The starting design is a 67-residue minibinder that lays its second and third helices against a transcriptional regulator from an unclassified Streptomyces.

Target sequence: MNATLASLDAPLRVLRIFAAEFPHLPAPCVRVTTIWPDRLELAFHDDLAAFESWREALDIAPESVSHDVQNGGRTHRLETEVDHAGARLKLVGYTRIPTVDDARSWVGAAS

Starting binder: MSEFEFEIFFIKLYKESDDKYMKVLIKIFLNLLKLLKKTKDPEERKAIEKKIESLEKVIERWKKKNQ

Predicted complex (target, then binder):
Amino acid sequence: MNATLASLDAPLRVLRIFAAEFPHLPAPCVRVTTIWPDRLELAFHDDLAAFESWREALDIAPESVSHDVQNGGRTHRLETEVDHAGARLKLVGYTRIPTVDDARSWVGAAS
Amino acid sequence: MSEFEFEIFFIKLYKESDDKYMKVLIKIFLNLLKLLKKTKDPEERKAIEKKIESLEKVIERWKKKNQ
Repeated sequence: MNATLASLDAPLRVLRIFAAEFPHLPAPCVRVTTIWPDRLELAFHDDLAAFESWREALDIAPESVSHDVQNGGRTHRLETEVDHAGARLKLVGYTRIPTVDDARSWVGAAS
Repeated sequence: MSEFEFEIFFIKLYKESDDKYMKVLIKIFLNLLKLLKKTKDPEERKAIEKKIESLEKVIERWKKKNQ
């Protein structure tokens, strides 16, 4: 049986609660998908301060945050996943730090 | 505070911190400082400086809470 819109109730309900409770926090990129119908994903690109603001507001333990380095050391990913109000909440933050070897777009002005 | 003294301060903070999450944020901050030193283009420098400023505030708030 194909998922219906009703199967997404938990993440949509939690997102609306967040909109009411945290209107002052930086807006995330939001993802809800039928592949993981209970998941609410909040993503922050090149804004780890926004990631931290949301972690703190949601009282998620710093110890639960994992860190990974991808793309030849050029992309840092922080993420945590917790159950929250009947949804599976995923917070993920990315930031790019180009390496010296990948720095042509950064260094080109100097040459 | 000079750029050199500023960097040394955060290196010391990194070594003294017991919180793995905050150590990761300080390490990213220090990597951004290194990148800024190698970046000449004004627009690219401005974007990096904004990231540095945002992370600095987070790290300072954390430091105050844990003193």

On binder helix 2, Tyr21 sits among the target's Phe51, Glu52, Arg55, Pro62 and Val65, hydrogen-bonding to Glu52. Further along, Val24 meets target His67, Ile28 meets target Leu48 and His76, and Asn31, Leu32 and Leu35 gather around target Ile97. Helix 3 is more polar: its Lys51 forms a salt bridge with target Asp46, and its Arg61 and Lys65 pair with target Glu56. Between these charges, binder Val58 rests on target Ala49 and Glu52.

All structures and binding effects here are computed predictions, not measurements. Each candidate is compared with the reference, meaning the best design up to that point.

## Candidate 1: I28M

Binder Ile28, on helix 2, lies against target Leu48 and His76. When I28M is introduced, predicted binding declines sharply. The variant has no reliable placement on the target, so there are no new contacts to read. Possibly the site suits a compact, branched side chain better than a long, flexible one. The starting design remains the reference.

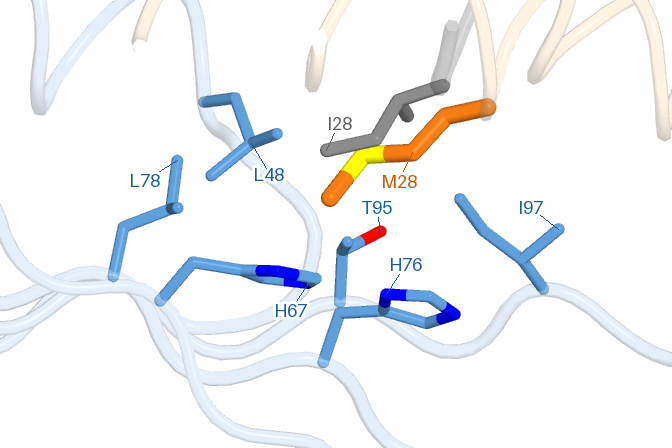
I28M, with the old side chain in gray, the new one in orange, and target residues including Leu48, His76 and Thr95 in blue. These views use one predicted model apiece and draw its polar contacts as dashes; a bond that most other predictions lack is treated as absent in the text.

## Candidate 2: K40M

Lys40 sits in a binder loop and only grazes target Trp106. The K40M edit comes out as affinity-neutral in the prediction. Methionine makes no lasting contact with the target, which suggests that the position is too peripheral for its charge to matter. The edit is not kept.

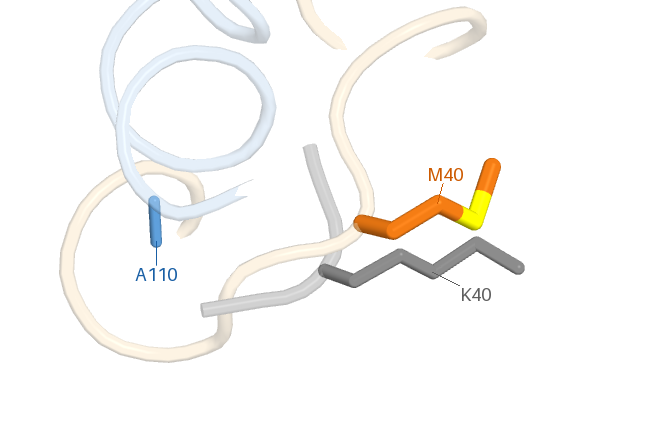
K40M, shown with target Ala110.

## Candidate 3: K51R

On binder helix 3, Lys51 lies against target Asp46, forms a salt bridge with it, and hydrogen-bonds to the backbone of target Arg96. With K51R built in, the target is predicted to find the binder a tighter partner.

Arginine keeps these interactions and adds a hydrogen bond to target Thr95, which binder Ile28 now touches too. The likely advantage is the broad guanidinium group, which can pair with a carboxylate while donating hydrogen bonds in other directions. This becomes the reference.

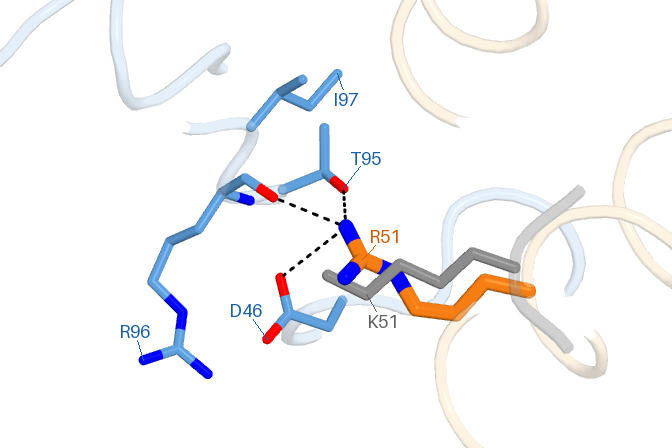
K51R, shown with target Asp46, Thr95, Arg96 and Ile97.

## Candidate 4: N31S

Asn31, on binder helix 2, leans on Ile97 in a target loop. Once N31S is made, the modelled interaction is strengthened. Serine touches the same residue, so the contacts do not explain the gain. Perhaps a small side chain is easier to accommodate beside a hydrophobic one than an amide that needs water or hydrogen-bond partners. The edit is carried forward with K51R.

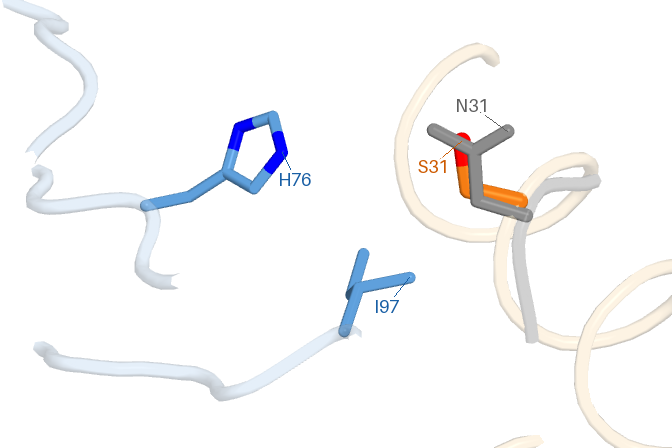
N31S, shown with target His76 and Ile97.

## Candidate 5: M22Y

Binder Met22 follows Tyr21 on helix 2 but has no persistent contact with the target. With M22Y in place, the binder is predicted to outperform the reference.

The new tyrosine hydrogen-bonds to target Glu52 and Arg55 and rests against target Pro62, while binder Trp62 loses its contact with that proline. Tyrosine seems to suit this mixed patch, offering a ring to the proline and a hydroxyl that can both donate and accept hydrogen bonds. The reference now carries K51R, N31S and M22Y.

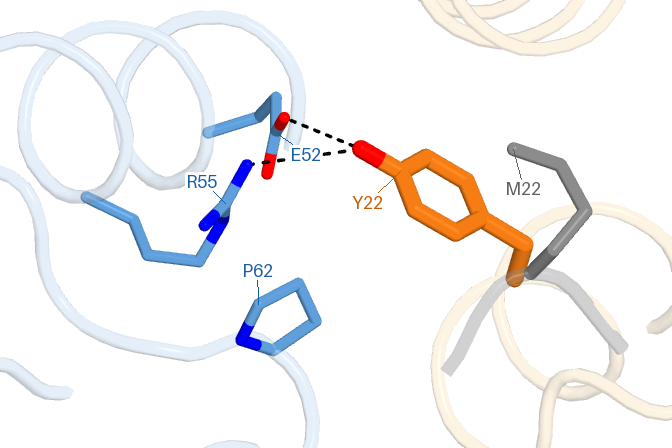
M22Y, shown with target Glu52, Arg55 and Pro62.

## Candidate 6: E44V

Glu44, on binder helix 3, touches target Trp106 in the starting design but has no stable partner on the target in the reference. In the E44V variant, the computed interaction is weakened.

Valine meets target Ala103, Arg104 and Val107, and the binder shifts. Its Val24 gains target Leu78, and its Leu25 gains target Leu48 and Glu52. However, binder Tyr22 loses its hydrogen bonds, and binder Arg51 no longer packs against target Asp46. The added packing apparently does not repay those losses, and Glu44 stays.

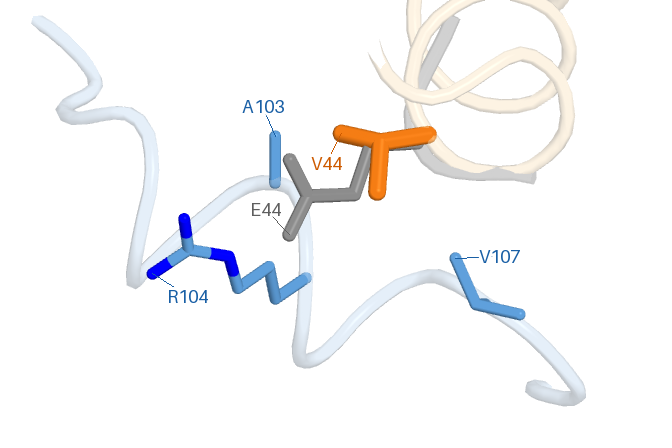
E44V, with the old binder laid onto the new pose, beside target Ala103, Arg104 and Val107.

## Candidate 7: L32N

In the reference, Leu32 on binder helix 2 only brushes target Ile97. When L32N is introduced, predicted binding falls steeply. Asparagine brushes the same residue, but binder Arg51 loses its hydrogen bonds to target Thr95 and the Arg96 backbone. Leucine may support the helical packing that positions the arginine, a job ill suited to a polar residue with low helix propensity. The edit is dropped.

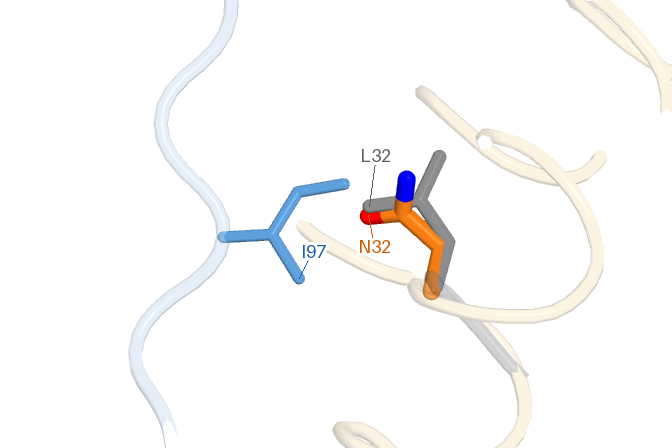
L32N, shown with target Ile97.

## Candidate 8: V58L

Val58, on binder helix 3, sits against Ala49 and Glu52 of a target helix. The prediction marks V58L as strongly affinity-reducing.

Leucine retains Glu52 but loses Ala49, and the binder moves. Its Lys34 and Trp62 pick up target Asp102 and Pro62, respectively, while its Tyr21 leaves target Arg55 and its Tyr22 gives up its hydrogen bonds. The longer side chain probably levers the binder out of its seat, so the reference stands.

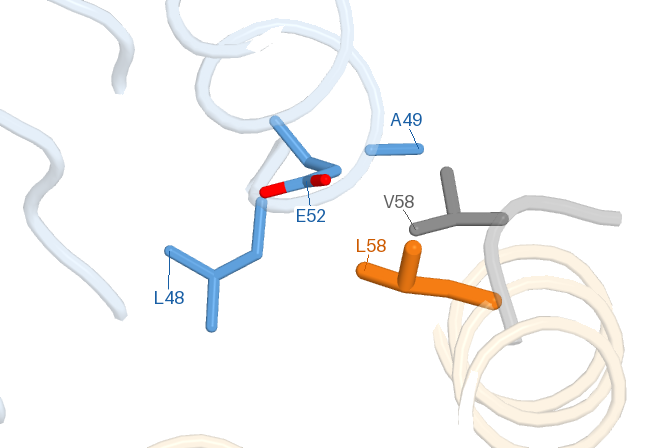
V58L, shown with target Leu48, Ala49 and Glu52.

## Candidate 9: I28M

This edit recurs in a binder whose Ile28 now touches target Thr95 as well as Leu48 and His76. With I28M built in, the target is expected to find it a much looser partner.

Methionine keeps Leu48 and Thr95 but loses His76, and the pose changes. As with E44V, binder Val24 and Leu25 gain packing, while Tyr22 loses its hydrogen bonds and Arg51 its packing against target Asp46. A large penalty in both backgrounds suggests that isoleucine's shape matters beyond its hydrophobicity. Ile28 is retained.

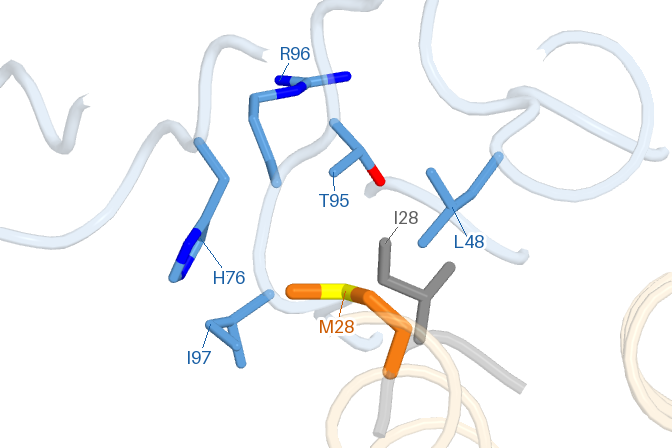
I28M, shown with target Leu48, His76, Thr95, Arg96 and Ile97.

## Candidate 10: V58I

This edit adds one carbon to binder Val58, which rests on target Ala49 and Glu52, and preserves its beta branch. Once V58I is made, the modelled interaction is badly undermined. Isoleucine touches the same residues, so the contacts offer no explanation. Taken with the leucine result, it hints at very little spare room here. Valine stays.

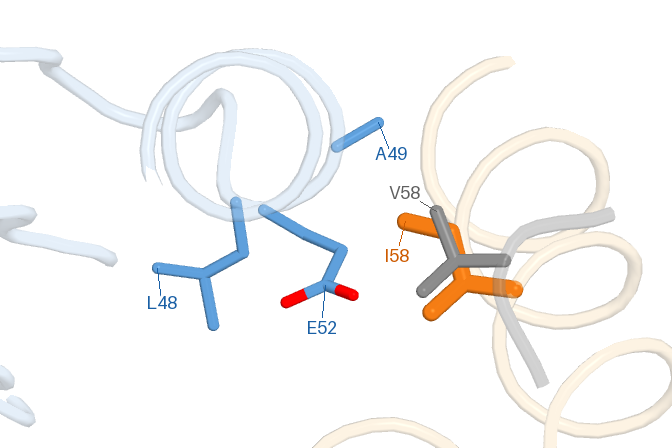
V58I, shown with target Leu48, Ala49 and Glu52.

## Candidate 11: K38Q

Lys38, on binder helix 2, meets target Val100 in the starting design but holds no consistent contact in the reference. With K38Q in place, the binder matches the reference in predicted binding. Glutamine just skims target Thr99 and Val100. Either polar side chain presumably faces mostly solvent at this rim, and the edit is not adopted.

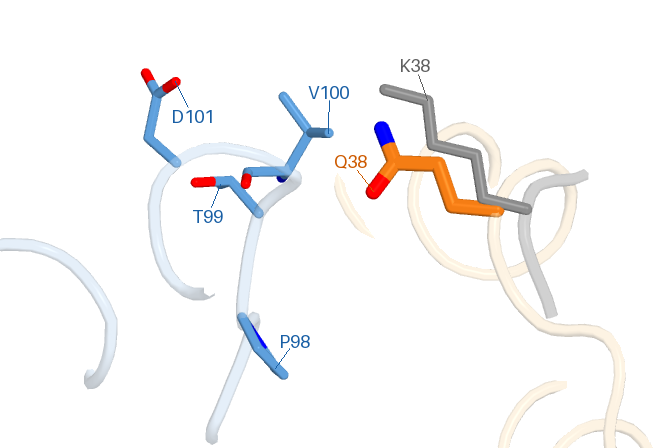
K38Q, shown with target Pro98, Thr99, Val100 and Asp101.

## Candidate 12: L25Q

Leu25, on binder helix 2, makes glancing contact with target Leu48 and Leu78. In the L25Q variant, the predicted interaction is weakened. Glutamine leaves those leucines and only lightly touches target Glu52. A polar amide is probably a poor substitute in this hydrophobic neighbourhood, even where direct contact is slight. The reference keeps Leu25.

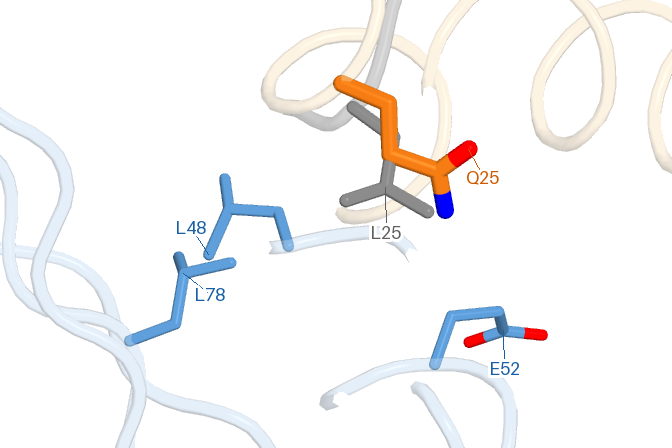
L25Q, shown with target Leu48, Glu52 and Leu78.

## Candidate 13: V24T

Val24, on binder helix 2, lies against His67 on a target strand. When V24T is introduced, computed binding holds about steady. Threonine keeps the histidine contact, although binder Tyr22 loses its hydrogen bond to target Arg55. Threonine has nearly the shape of valine, which may be enough here. With no clear gain, the reference is unchanged.

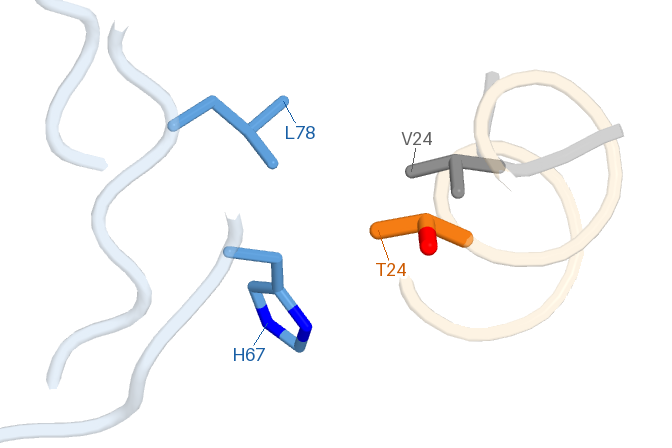
V24T, shown with target His67 and Leu78.

## Candidate 14: V58Y

Here an aromatic ring replaces binder Val58, the side chain against target Ala49 and Glu52. V58Y is predicted to be strongly affinity-reducing. No trustworthy bound arrangement emerges, so its contacts cannot be described. Leucine, isoleucine and tyrosine are all larger than valine, making crowding the simplest common explanation. The edit is discarded.

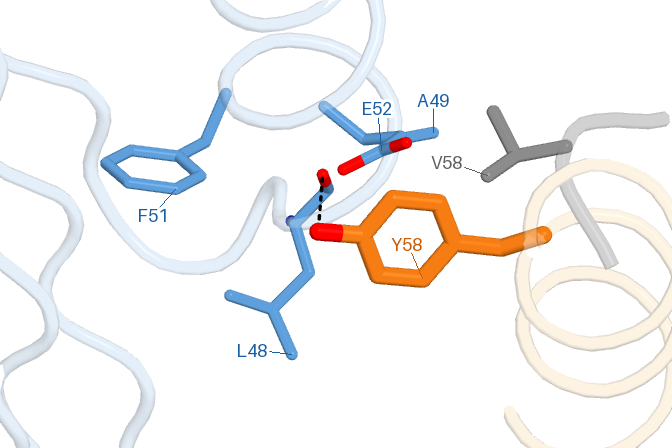
V58Y, shown with target Leu48, Ala49, Phe51 and Glu52.

## Candidate 15: L55I

Leu55, on binder helix 3, is in marginal contact with target Leu48 and Ala49. With L55I built in, the target is predicted to find the binder a looser partner.

Isoleucine settles against Leu48, and binder Leu32 packs more fully against target Ile97, so the contacts do not readily account for the decline. Beta branching may be less favorable to the helix or to the binder's own core. Leu55 remains.

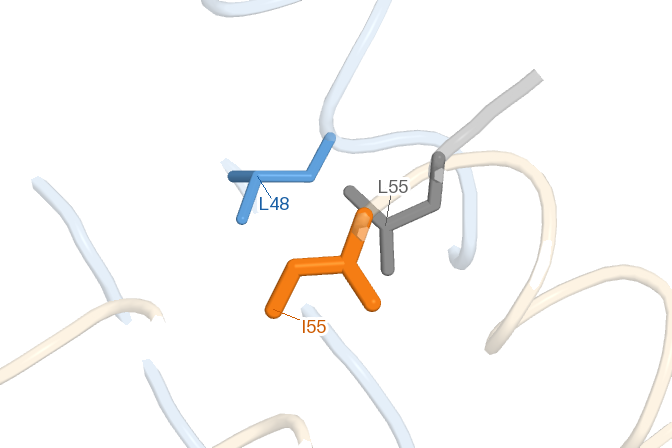
L55I, shown with target Leu48.

## Candidate 16: S54W

Ser54, also on binder helix 3, just reaches target Ala49. Once S54W is made, the predicted interaction is severely undermined. The variant cannot be placed on the target with confidence. A plausible reading is that the indole has no room where binder and target helices approach each other, one turn from binder Val58. Serine is retained.

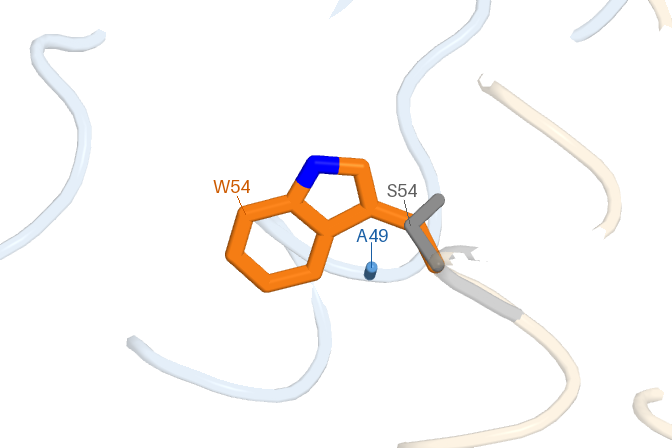
S54W, with the variant laid onto the earlier design's pose, beside target Ala49.

## The final design

The best design carries M22Y, N31S and K51R. It is predicted to bind far better than the starting design, and its interface is modelled with confidence.

Final binder: MSEFEFEIFFIKLYKESDDKYYKVLIKIFLSLLKLLKKTKDPEERKAIEKRIESLEKVIERWKKKNQ

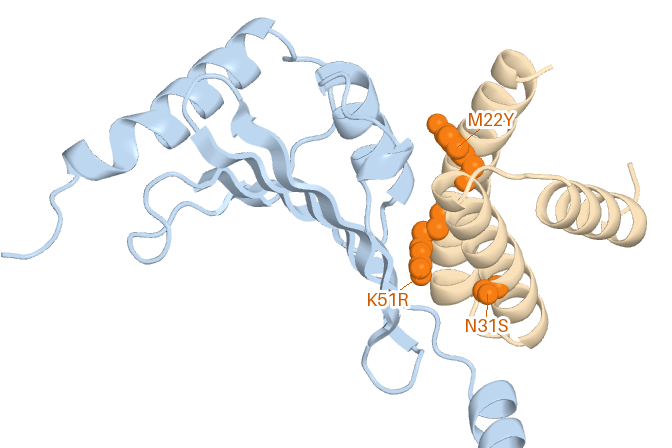
The whole final complex, with the target in pale blue, the binder in pale orange, and the side chains that differ from the start as orange spheres.

## What this target wants

On binder helix 2, the predictions favor tyrosines at 21 and 22, which combine ring packing and hydrogen bonding around target Glu52, Arg55 and Pro62. They favor isoleucine over methionine at 28, against target Leu48, His76 and Thr95, and serine over asparagine at 31, beside target Ile97. Binder position 24 accepts valine or threonine against target His67.

On helix 3, they favor arginine at 51, linking target Asp46, Thr95 and the Arg96 backbone, and small residues facing target Ala49: serine at 54 and valine at 58. Binder Arg61 pairs with target Glu56 and binder Leu35 rests on target Pro98, though neither is tested by an edit.

The predictions also favor keeping the binder's leucines at 25, 32 and 55 despite their light target contacts, whereas the edits at 38 and 40 change little. They argue against extra bulk at 54 or 58, polar amides at 25 or 32, and new hydrophobic contacts, as with valine at 44, that come at the cost of the interactions made by binder Tyr22 and Arg51.